Biochemist: How does a small protein grip a surface made mostly of leucines and other nonpolar side chains, with few polar groups to pair with? The target is a polyketide cyclase from Actinomycetes, possibly one domain of it, and the binder is a 64-residue minibinder.

Target sequence: MRYESTVVIDAPPSRVWEVFSDIARWPEWTPTVDALDLLDPGPLRVGSRARIRQPRLPEAVWRVTELADGRRFTWVSGGFGLRTAGIHEIEATPGGTRALLVIEQRGPLAPLVNLLAGRLTRRYLELEGQGLKARSERP

Starting binder sequence: MLTYEEALEAIKRYVREALKNGGDVDPDDMFYRVMKFAEKIEDPDEREELKAFLRQLFAAAAAQ

Folding the sequences together gives this model.
Amino acid sequence: MRYESTVVIDAPPSRVWEVFSDIARWPEWTPTVDALDLLDPGPLRVGSRARIRQPRLPEAVWRVTELADGRRFTWVSGGFGLRTAGIHEIEATPGGTRALLVIEQRGPLAPLVNLLAGRLTRRYLELEGQGLKARSERP
Amino acid sequence: MLTYEEALEAIKRYVREALKNGGDVDPDDMFYRVMKFAEKIEDPDEREELKAFLRQLFAAAAAQ
Repeated sequence: MRYESTVVIDAPPSRVWEVFSDIARWPEWTPTVDALDLLDPGPLRVGSRARIRQPRLPEAVWRVTELADGRRFTWVSGGFGLRTAGIHEIEATPGGTRALLVIEQRGPLAPLVNLLAGRLTRRYLELEGQGLKARSERP
Repeated sequence: MLTYEEALEAIKRYVREALKNGGDVDPDDMFYRVMKFAEKIEDPDEREELKAFLRQLFAAAAAQ
């Protein structure tokens, strides 16, 4: 199952990437992230782990599995029963930046989770995108 | 008794069949059914892990 949200941001791609990739600061602008604990010190890299608490969801550890500096990162949570990928991409536009946020869920529990929490997942993705926009557009 | 994988596949099949029939399934009946599959898991740690996940998921759904 795949959920997408796209947001257009009036800010340079370097600014948007700075906000997006600084995951320790996500609780400051992401209304769907109550807390984030870095489990691996240093800059964001493949293998970086974060423990994330979100409203109405179980606390989970996410691990970065892909990073293309200045363009995208992906992190993954869960195991055999349900694997959730968060995909974060940006691209330059003539007027600023377009960001693509994706939640992709795989595994035998994915249909049940989609049935019961799909609307919440879509809403959280939209809120994340709007938070990114608002934070990136501030000076 | 079931392995963890067999319980997950049973839940997947049940959900797919419920959706294929085109009707809304009563959430309480669905919870009962999926919990019955989880209860059959032989390994107690895996059994309790899946039961805890299912409780959290259904509670989140009920709260909207």

Structural biologist: Every structure and change in binding we discuss is a computed prediction, not a measurement. The site includes a helical stretch of the target carrying L109, L112, V113, L115 and L116, with R56, P58, F80 and P108 on loops. The binder meets it mainly with helices 1 and 3. Residues belong to the binder unless I say they are the target's, and each variant is compared with the baseline, the best design so far.

Biochemist: What happens with F53R and L54A in helix 3?

Structural biologist: The pair is predicted to be severely damaging. F53 originally rests against target L109 and V113, while L54 only grazes target L112. The variant has no reliable placement on the target. A charge among nonpolar side chains is a plausible cause, though shrinking L54 may contribute.

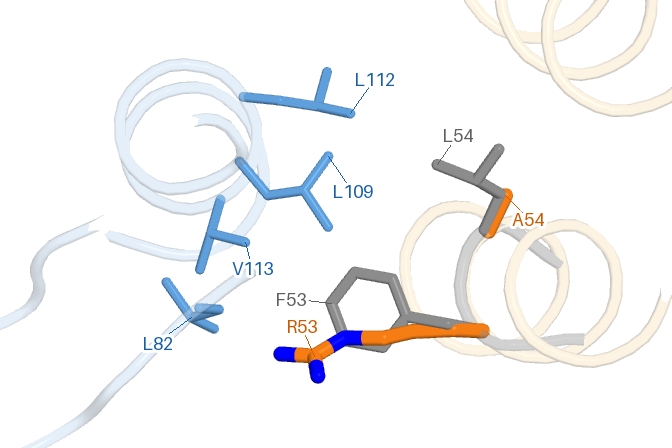
F53R and L54A overlaid on the earlier pose, with old side chains gray, new ones orange and target L82, L109, L112 and V113 blue. Throughout, dashed lines are the polar contacts of just the one model drawn; the description keeps to bonds found in a majority of the models.

Biochemist: And F53L alone?

Structural biologist: That is also predicted to be severely damaging, and the binding mode becomes uncertain. Leucine is still hydrophobic, so I infer that the surface at target L109 and V113 favors phenylalanine's size or flat shape.

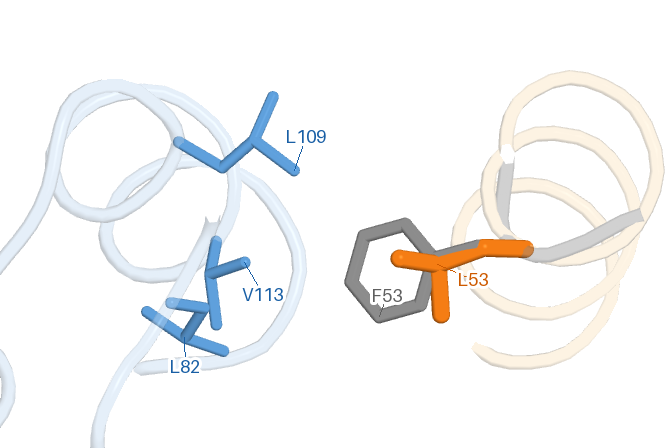
F53L overlaid on the earlier pose, beside target L82, L109 and V113.

Biochemist: What about L57V with A63W, further along that helix?

Structural biologist: Together they are predicted to be highly damaging. L57 sits against target L112, V113 and L116, whereas A63 just brushes target R56. No dependable complex emerges. Valine's shorter reach and poorer fit to a helix could explain this, but the bulky tryptophan cannot be excluded.

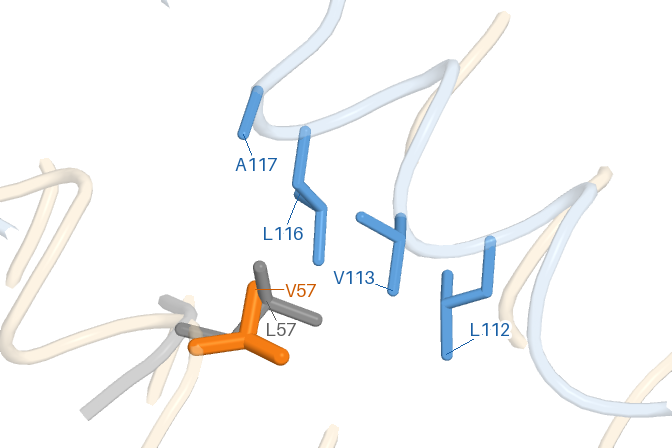
L57V with target L112, V113, L116 and A117.

Biochemist: How do Y4L, E49R and Q64D fare together?

Structural biologist: They are predicted to be advantageous, and this variant becomes the baseline. Neither Y4 in helix 1 nor E49 in helix 3 has a steady partner, but L4 and R49 both meet target F80, as L50 now does. At the tail, Q64's backbone hydrogen bond to target R56 gives way to a salt bridge from D64, while I11 loses target L109. Surrounding the aromatic ring and pairing opposite charges could both help, and the credit cannot be divided.

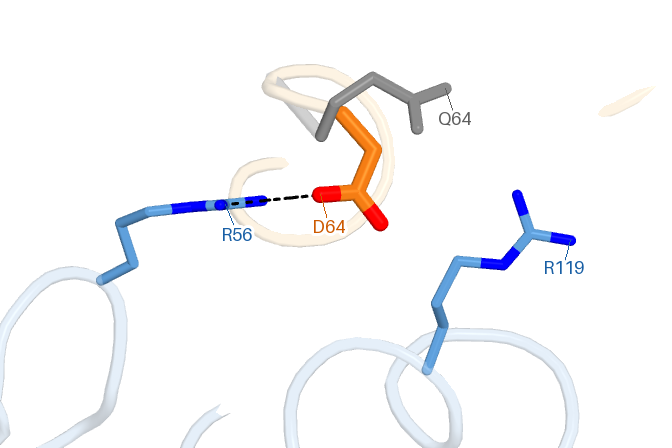
Q64D with target R56 and R119.

Biochemist: From that baseline, what do L4F, M30R and L50S do?

Structural biologist: The combination is predicted to be severely damaging, with no trustworthy bound arrangement. L4 and L50 normally touch target F80, and M30 in helix 2 touches target L115. Serine and arginine put polar groups at nonpolar contacts, and phenylalanine may crowd position 4, so any of them could be responsible.

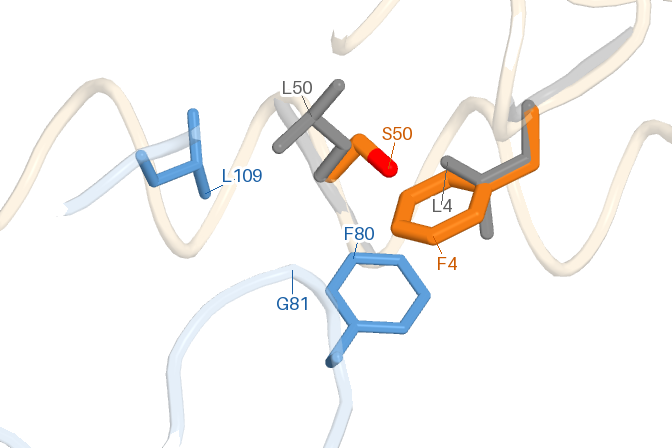
L4F and L50S overlaid on the earlier pose, near target F80, G81 and L109.

Biochemist: What is the effect of A61M?

Structural biologist: It is predicted to be damaging. Both side chains contact target L116 from late in helix 3, so the contacts do not explain the difference. The space may simply suit a small residue.

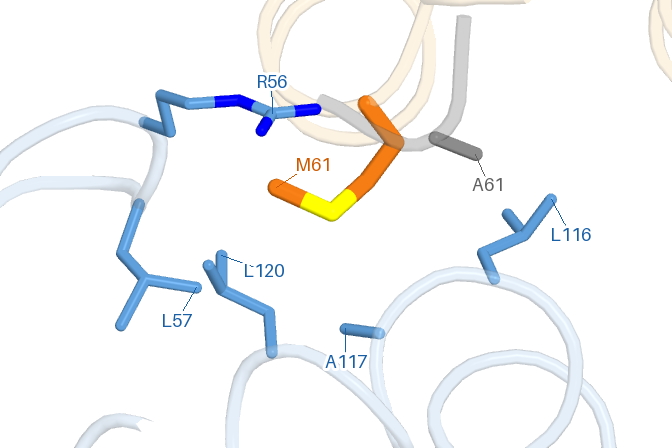
A61M with target R56, L57, L116, A117 and L120.

Biochemist: And K12L with F53Y?

Structural biologist: This variant is predicted to be very damaging and cannot be placed with confidence. In the baseline, K12 in helix 1 lies against target P108, and F53 against target L109 and V113. Tyrosine keeps the ring but adds a hydroxyl that may be costly to bury, although K12L could share the blame.

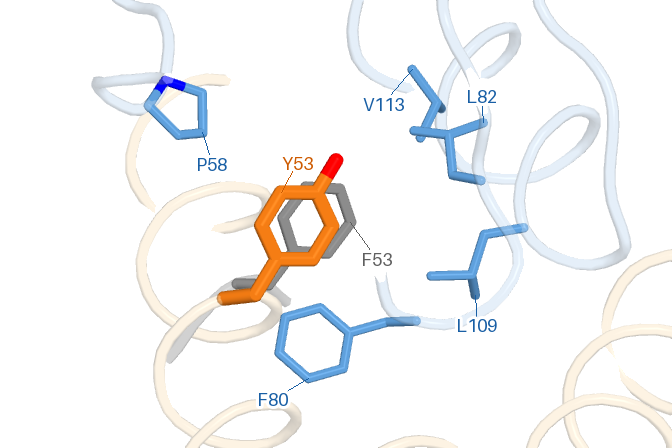
F53Y with target P58, F80, L82, L109 and V113.

Biochemist: How does L57K compare with the baseline?

Structural biologist: By itself it is predicted to be severely damaging, leaving no convincing docked structure. Leucine's partners, target L112, V113 and L116, are all nonpolar. A lysine there would presumably have to shed water without finding a countercharge.

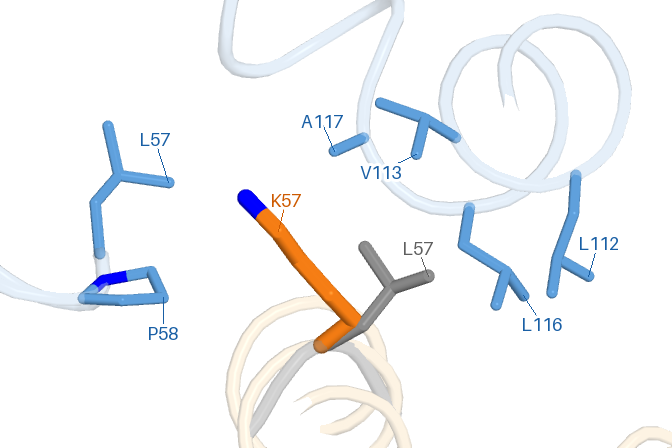
L57K overlaid on the earlier pose, among target L57, P58, L112, V113, L116 and A117.

Biochemist: What does F53L do on this baseline, accompanied by A63F?

Structural biologist: The two are predicted to be damaging. Where F53 engages target L109 and V113, leucine only skims target F80 and L109. Nearby L57 loses target L112 and L116, and F63 finds no steady partner in place of alanine's faint touch on target R56. This suggests that the ring at 53 helps seat the neighboring turn of helix too.

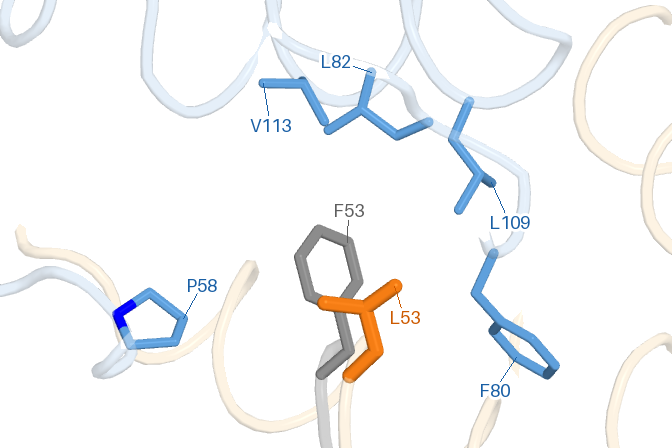
F53L with target P58, F80, L82, L109 and V113.

Biochemist: What about L19Y, A60E and A63D?

Structural biologist: That set is predicted to be damaging. Y19 in helix 1 keeps leucine's contact with target L115. E60 still touches target R56 but lacks alanine's backbone hydrogen bond to it, and position 63 stays marginal. Neither new acid forms a salt bridge, so being near an arginine does not guarantee pairing.

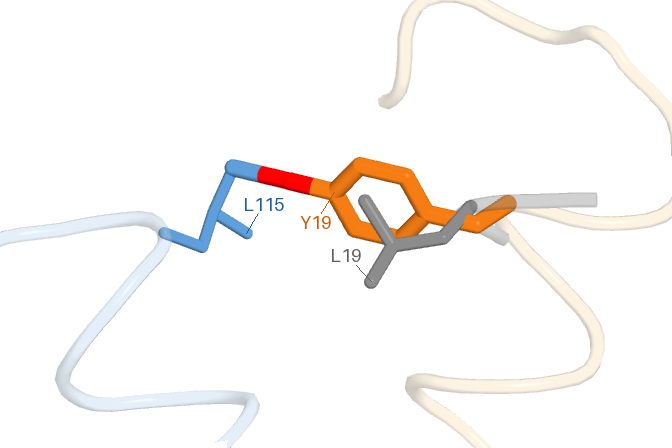
L19Y with target L115.

Biochemist: What does L8F do in helix 1?

Structural biologist: It is predicted to be advantageous and joins the baseline. L8 contacts target G81, P108 and L109, and phenylalanine keeps these while also reaching target F80. Elsewhere, I11 regains target L109 and L19 loses target L115. The larger ring probably fills the space between the target's loop and helix more completely.

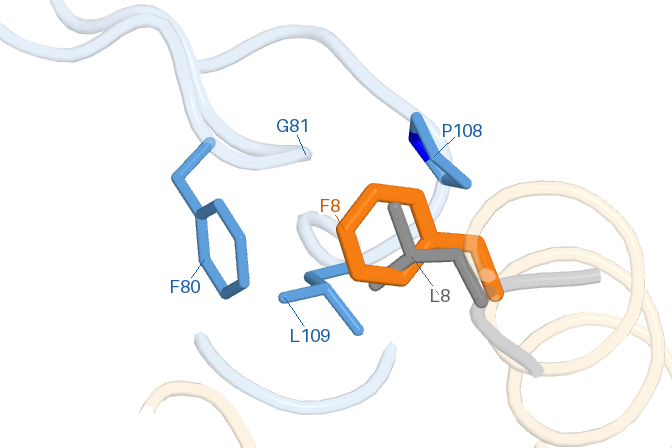
L8F with target F80, G81, P108 and L109.

Biochemist: And D24N, M30V and Y32N?

Structural biologist: They are predicted to be tolerated, with no clear change, so the baseline stays. Loop position 24 and helix 2 position 32 have no lasting target contact before or after. V30 preserves methionine's contact with target L115, although F58 loses target L112. A smaller nonpolar residue seems adequate at 30.

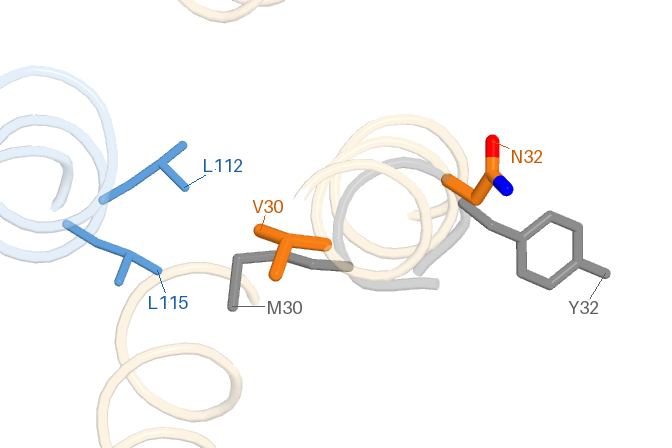
M30V and Y32N with target L112 and L115.

Biochemist: How do Q56N and A60I fare in helix 3?

Structural biologist: This pair is predicted to be advantageous, and both mutations are carried forward. N56 retains glutamine's contact with target P58. In the preceding baseline A60 only grazes target R56, whereas I60 makes a backbone hydrogen bond to it and reaches target A117 and L120. The added nonpolar contact is a likely explanation, but no variant separates the two mutations.

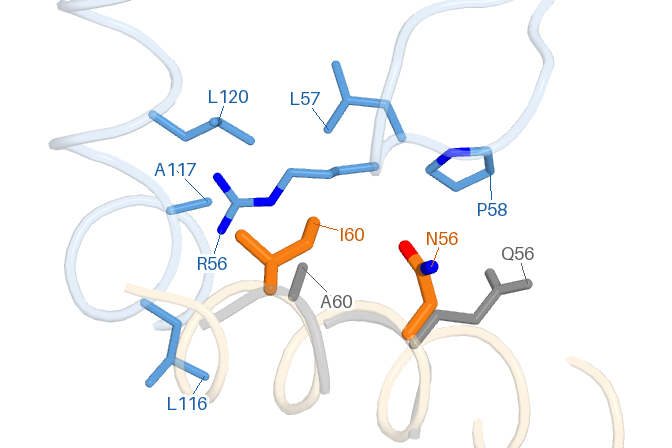
A60I and Q56N with target R56, L57, P58, L116, A117 and L120.

Biochemist: What happens with R49F?

Structural biologist: The mutation is predicted to be damaging. Either residue lies against target F80, so the contacts offer no explanation. Perhaps arginine suits this position because it can touch the ring while keeping its charged end in water.

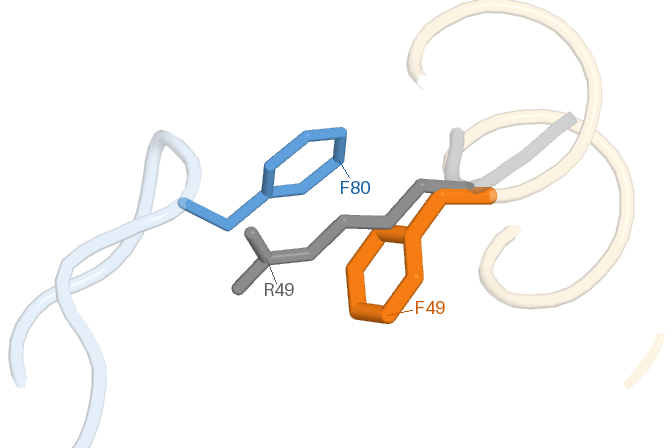
R49F with target F80.

Biochemist: What about V25P with D29K?

Structural biologist: These are predicted to be tolerated, without an advantage that would change the baseline. Position 25 in the loop and position 29 in helix 2 make no steady target contact in either form. M30 picks up target L112, to no evident benefit.

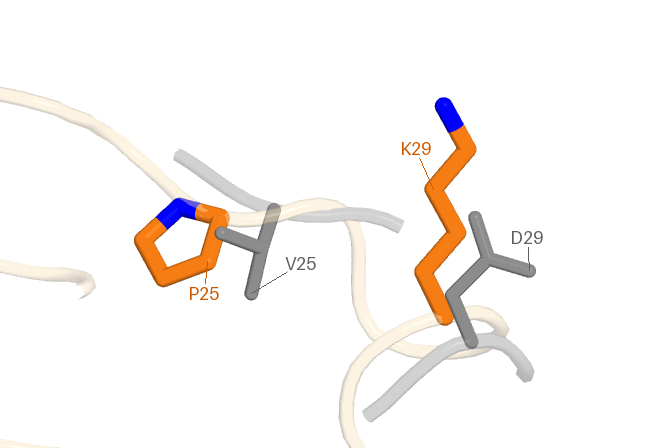
V25P and D29K, with no target residue close enough to draw.

Biochemist: And K12A?

Structural biologist: It is predicted to be tolerated, about level with the baseline, and is not kept. Alanine still touches target P108, though F58 loses target L112. Lysine's charge and length appear dispensable, which makes F53Y the likelier culprit in the earlier pair, although leucine at 12 need not behave like alanine.

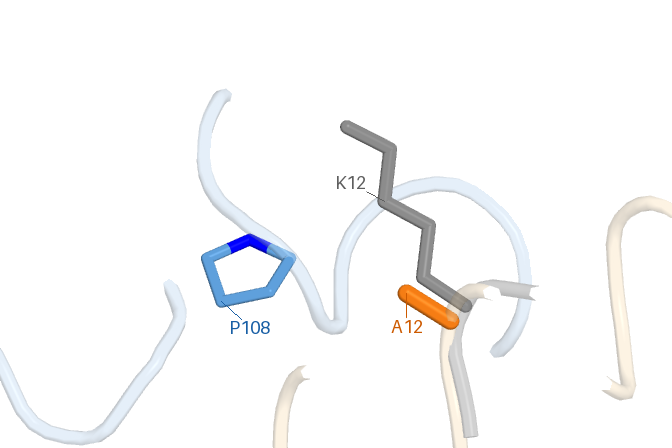
K12A with target P108.

Biochemist: What do I11F and L50M do together?

Structural biologist: They are predicted to be severely damaging. F11 in helix 1 keeps isoleucine's contact with target L109, and M50 in helix 3 keeps target F80 while adding target L109. E46 also reaches target F80, while F58 loses target L112. That loss occurs in tolerated variants too, so the contacts do not account for so large a setback. Crowding between the binder's helices is one possibility.

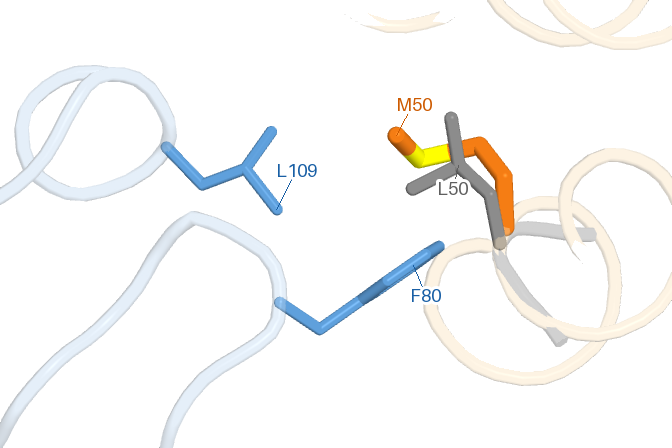
L50M with target F80 and L109.

Biochemist: How does V25P behave alone?

Structural biologist: Proline is predicted to be tolerated there, and the baseline is unchanged. Neither residue holds a contact with the target, and the loop apparently accommodates proline's restricted backbone.

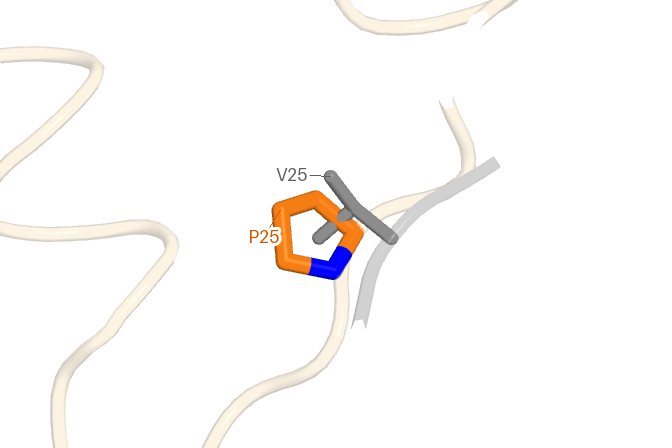
V25P, with no target residue near enough to show.

Biochemist: And G23P, F37I and L54I?

Structural biologist: The variant is predicted to be tolerated, essentially a tie, and is not adopted. Loop position 23 and helix 2 position 37 lack steady target partners throughout. I54 gives up leucine's slight touch on target L112, and F58 loses that partner as well, apparently at little cost.

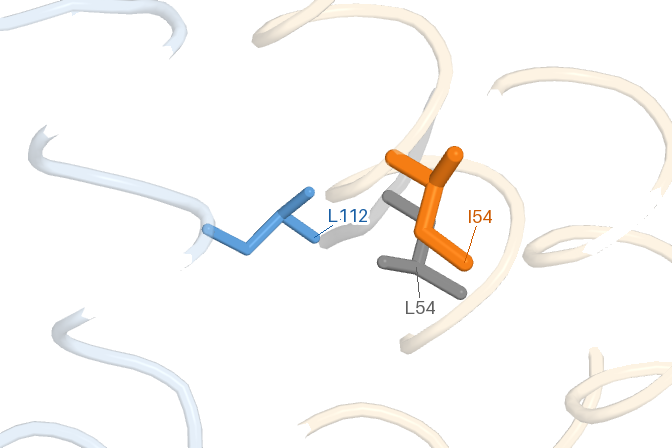
L54I with target L112.

Biochemist: Which design is best overall?

Structural biologist: The one carrying Y4L, L8F, E49R, Q56N, A60I and Q64D. It is predicted to be far better than the starting binder, and its interface is modelled with confidence.

Final binder sequence: MLTLEEAFEAIKRYVREALKNGGDVDPDDMFYRVMKFAEKIEDPDERERLKAFLRNLFAIAAAD

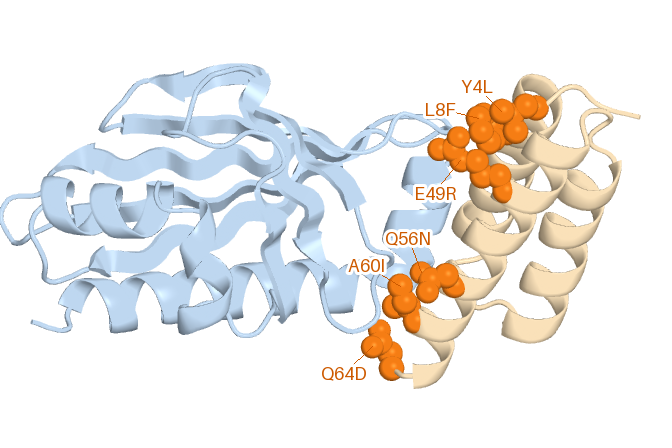
The whole final complex, with the target pale blue, the binder pale orange and side chains that differ from the start as orange spheres.

Biochemist: So what does this target want from a binder?

Structural biologist: The predictions favor a closely fitted nonpolar center, with phenylalanine at 53 against target L109 and V113, and leucine at 57 against target L112, V113 and L116. Single mutations support both choices, along with an aromatic ring at 8 reaching target F80 and a small alanine at 61 beside target L116. I11, V15, L19, M30 and F58 complete the modelled hydrophobic face.

Around target F80, they favor leucines at 4 and 50 and arginine over phenylalanine at 49. Toward the binder's tail, they favor N56 by target P58, isoleucine at 60 reaching target A117 and L120, and an acid at 64 pairing with target R56. Most of those preferences come from combined mutations and are less certain individually. Position 12 and loop positions 23 to 25 allow some freedom.

The predictions argue against charge at 53 or 57, leucine at 53 and extra bulk at 61. With less certainty, they disfavor tyrosine at 53, valine at 57, polar replacements at 30 and 50, acids at 60 and 63, and I11F combined with L50M. Even on so oily a surface, a larger hydrophobic side chain appears to help only where its shape fits.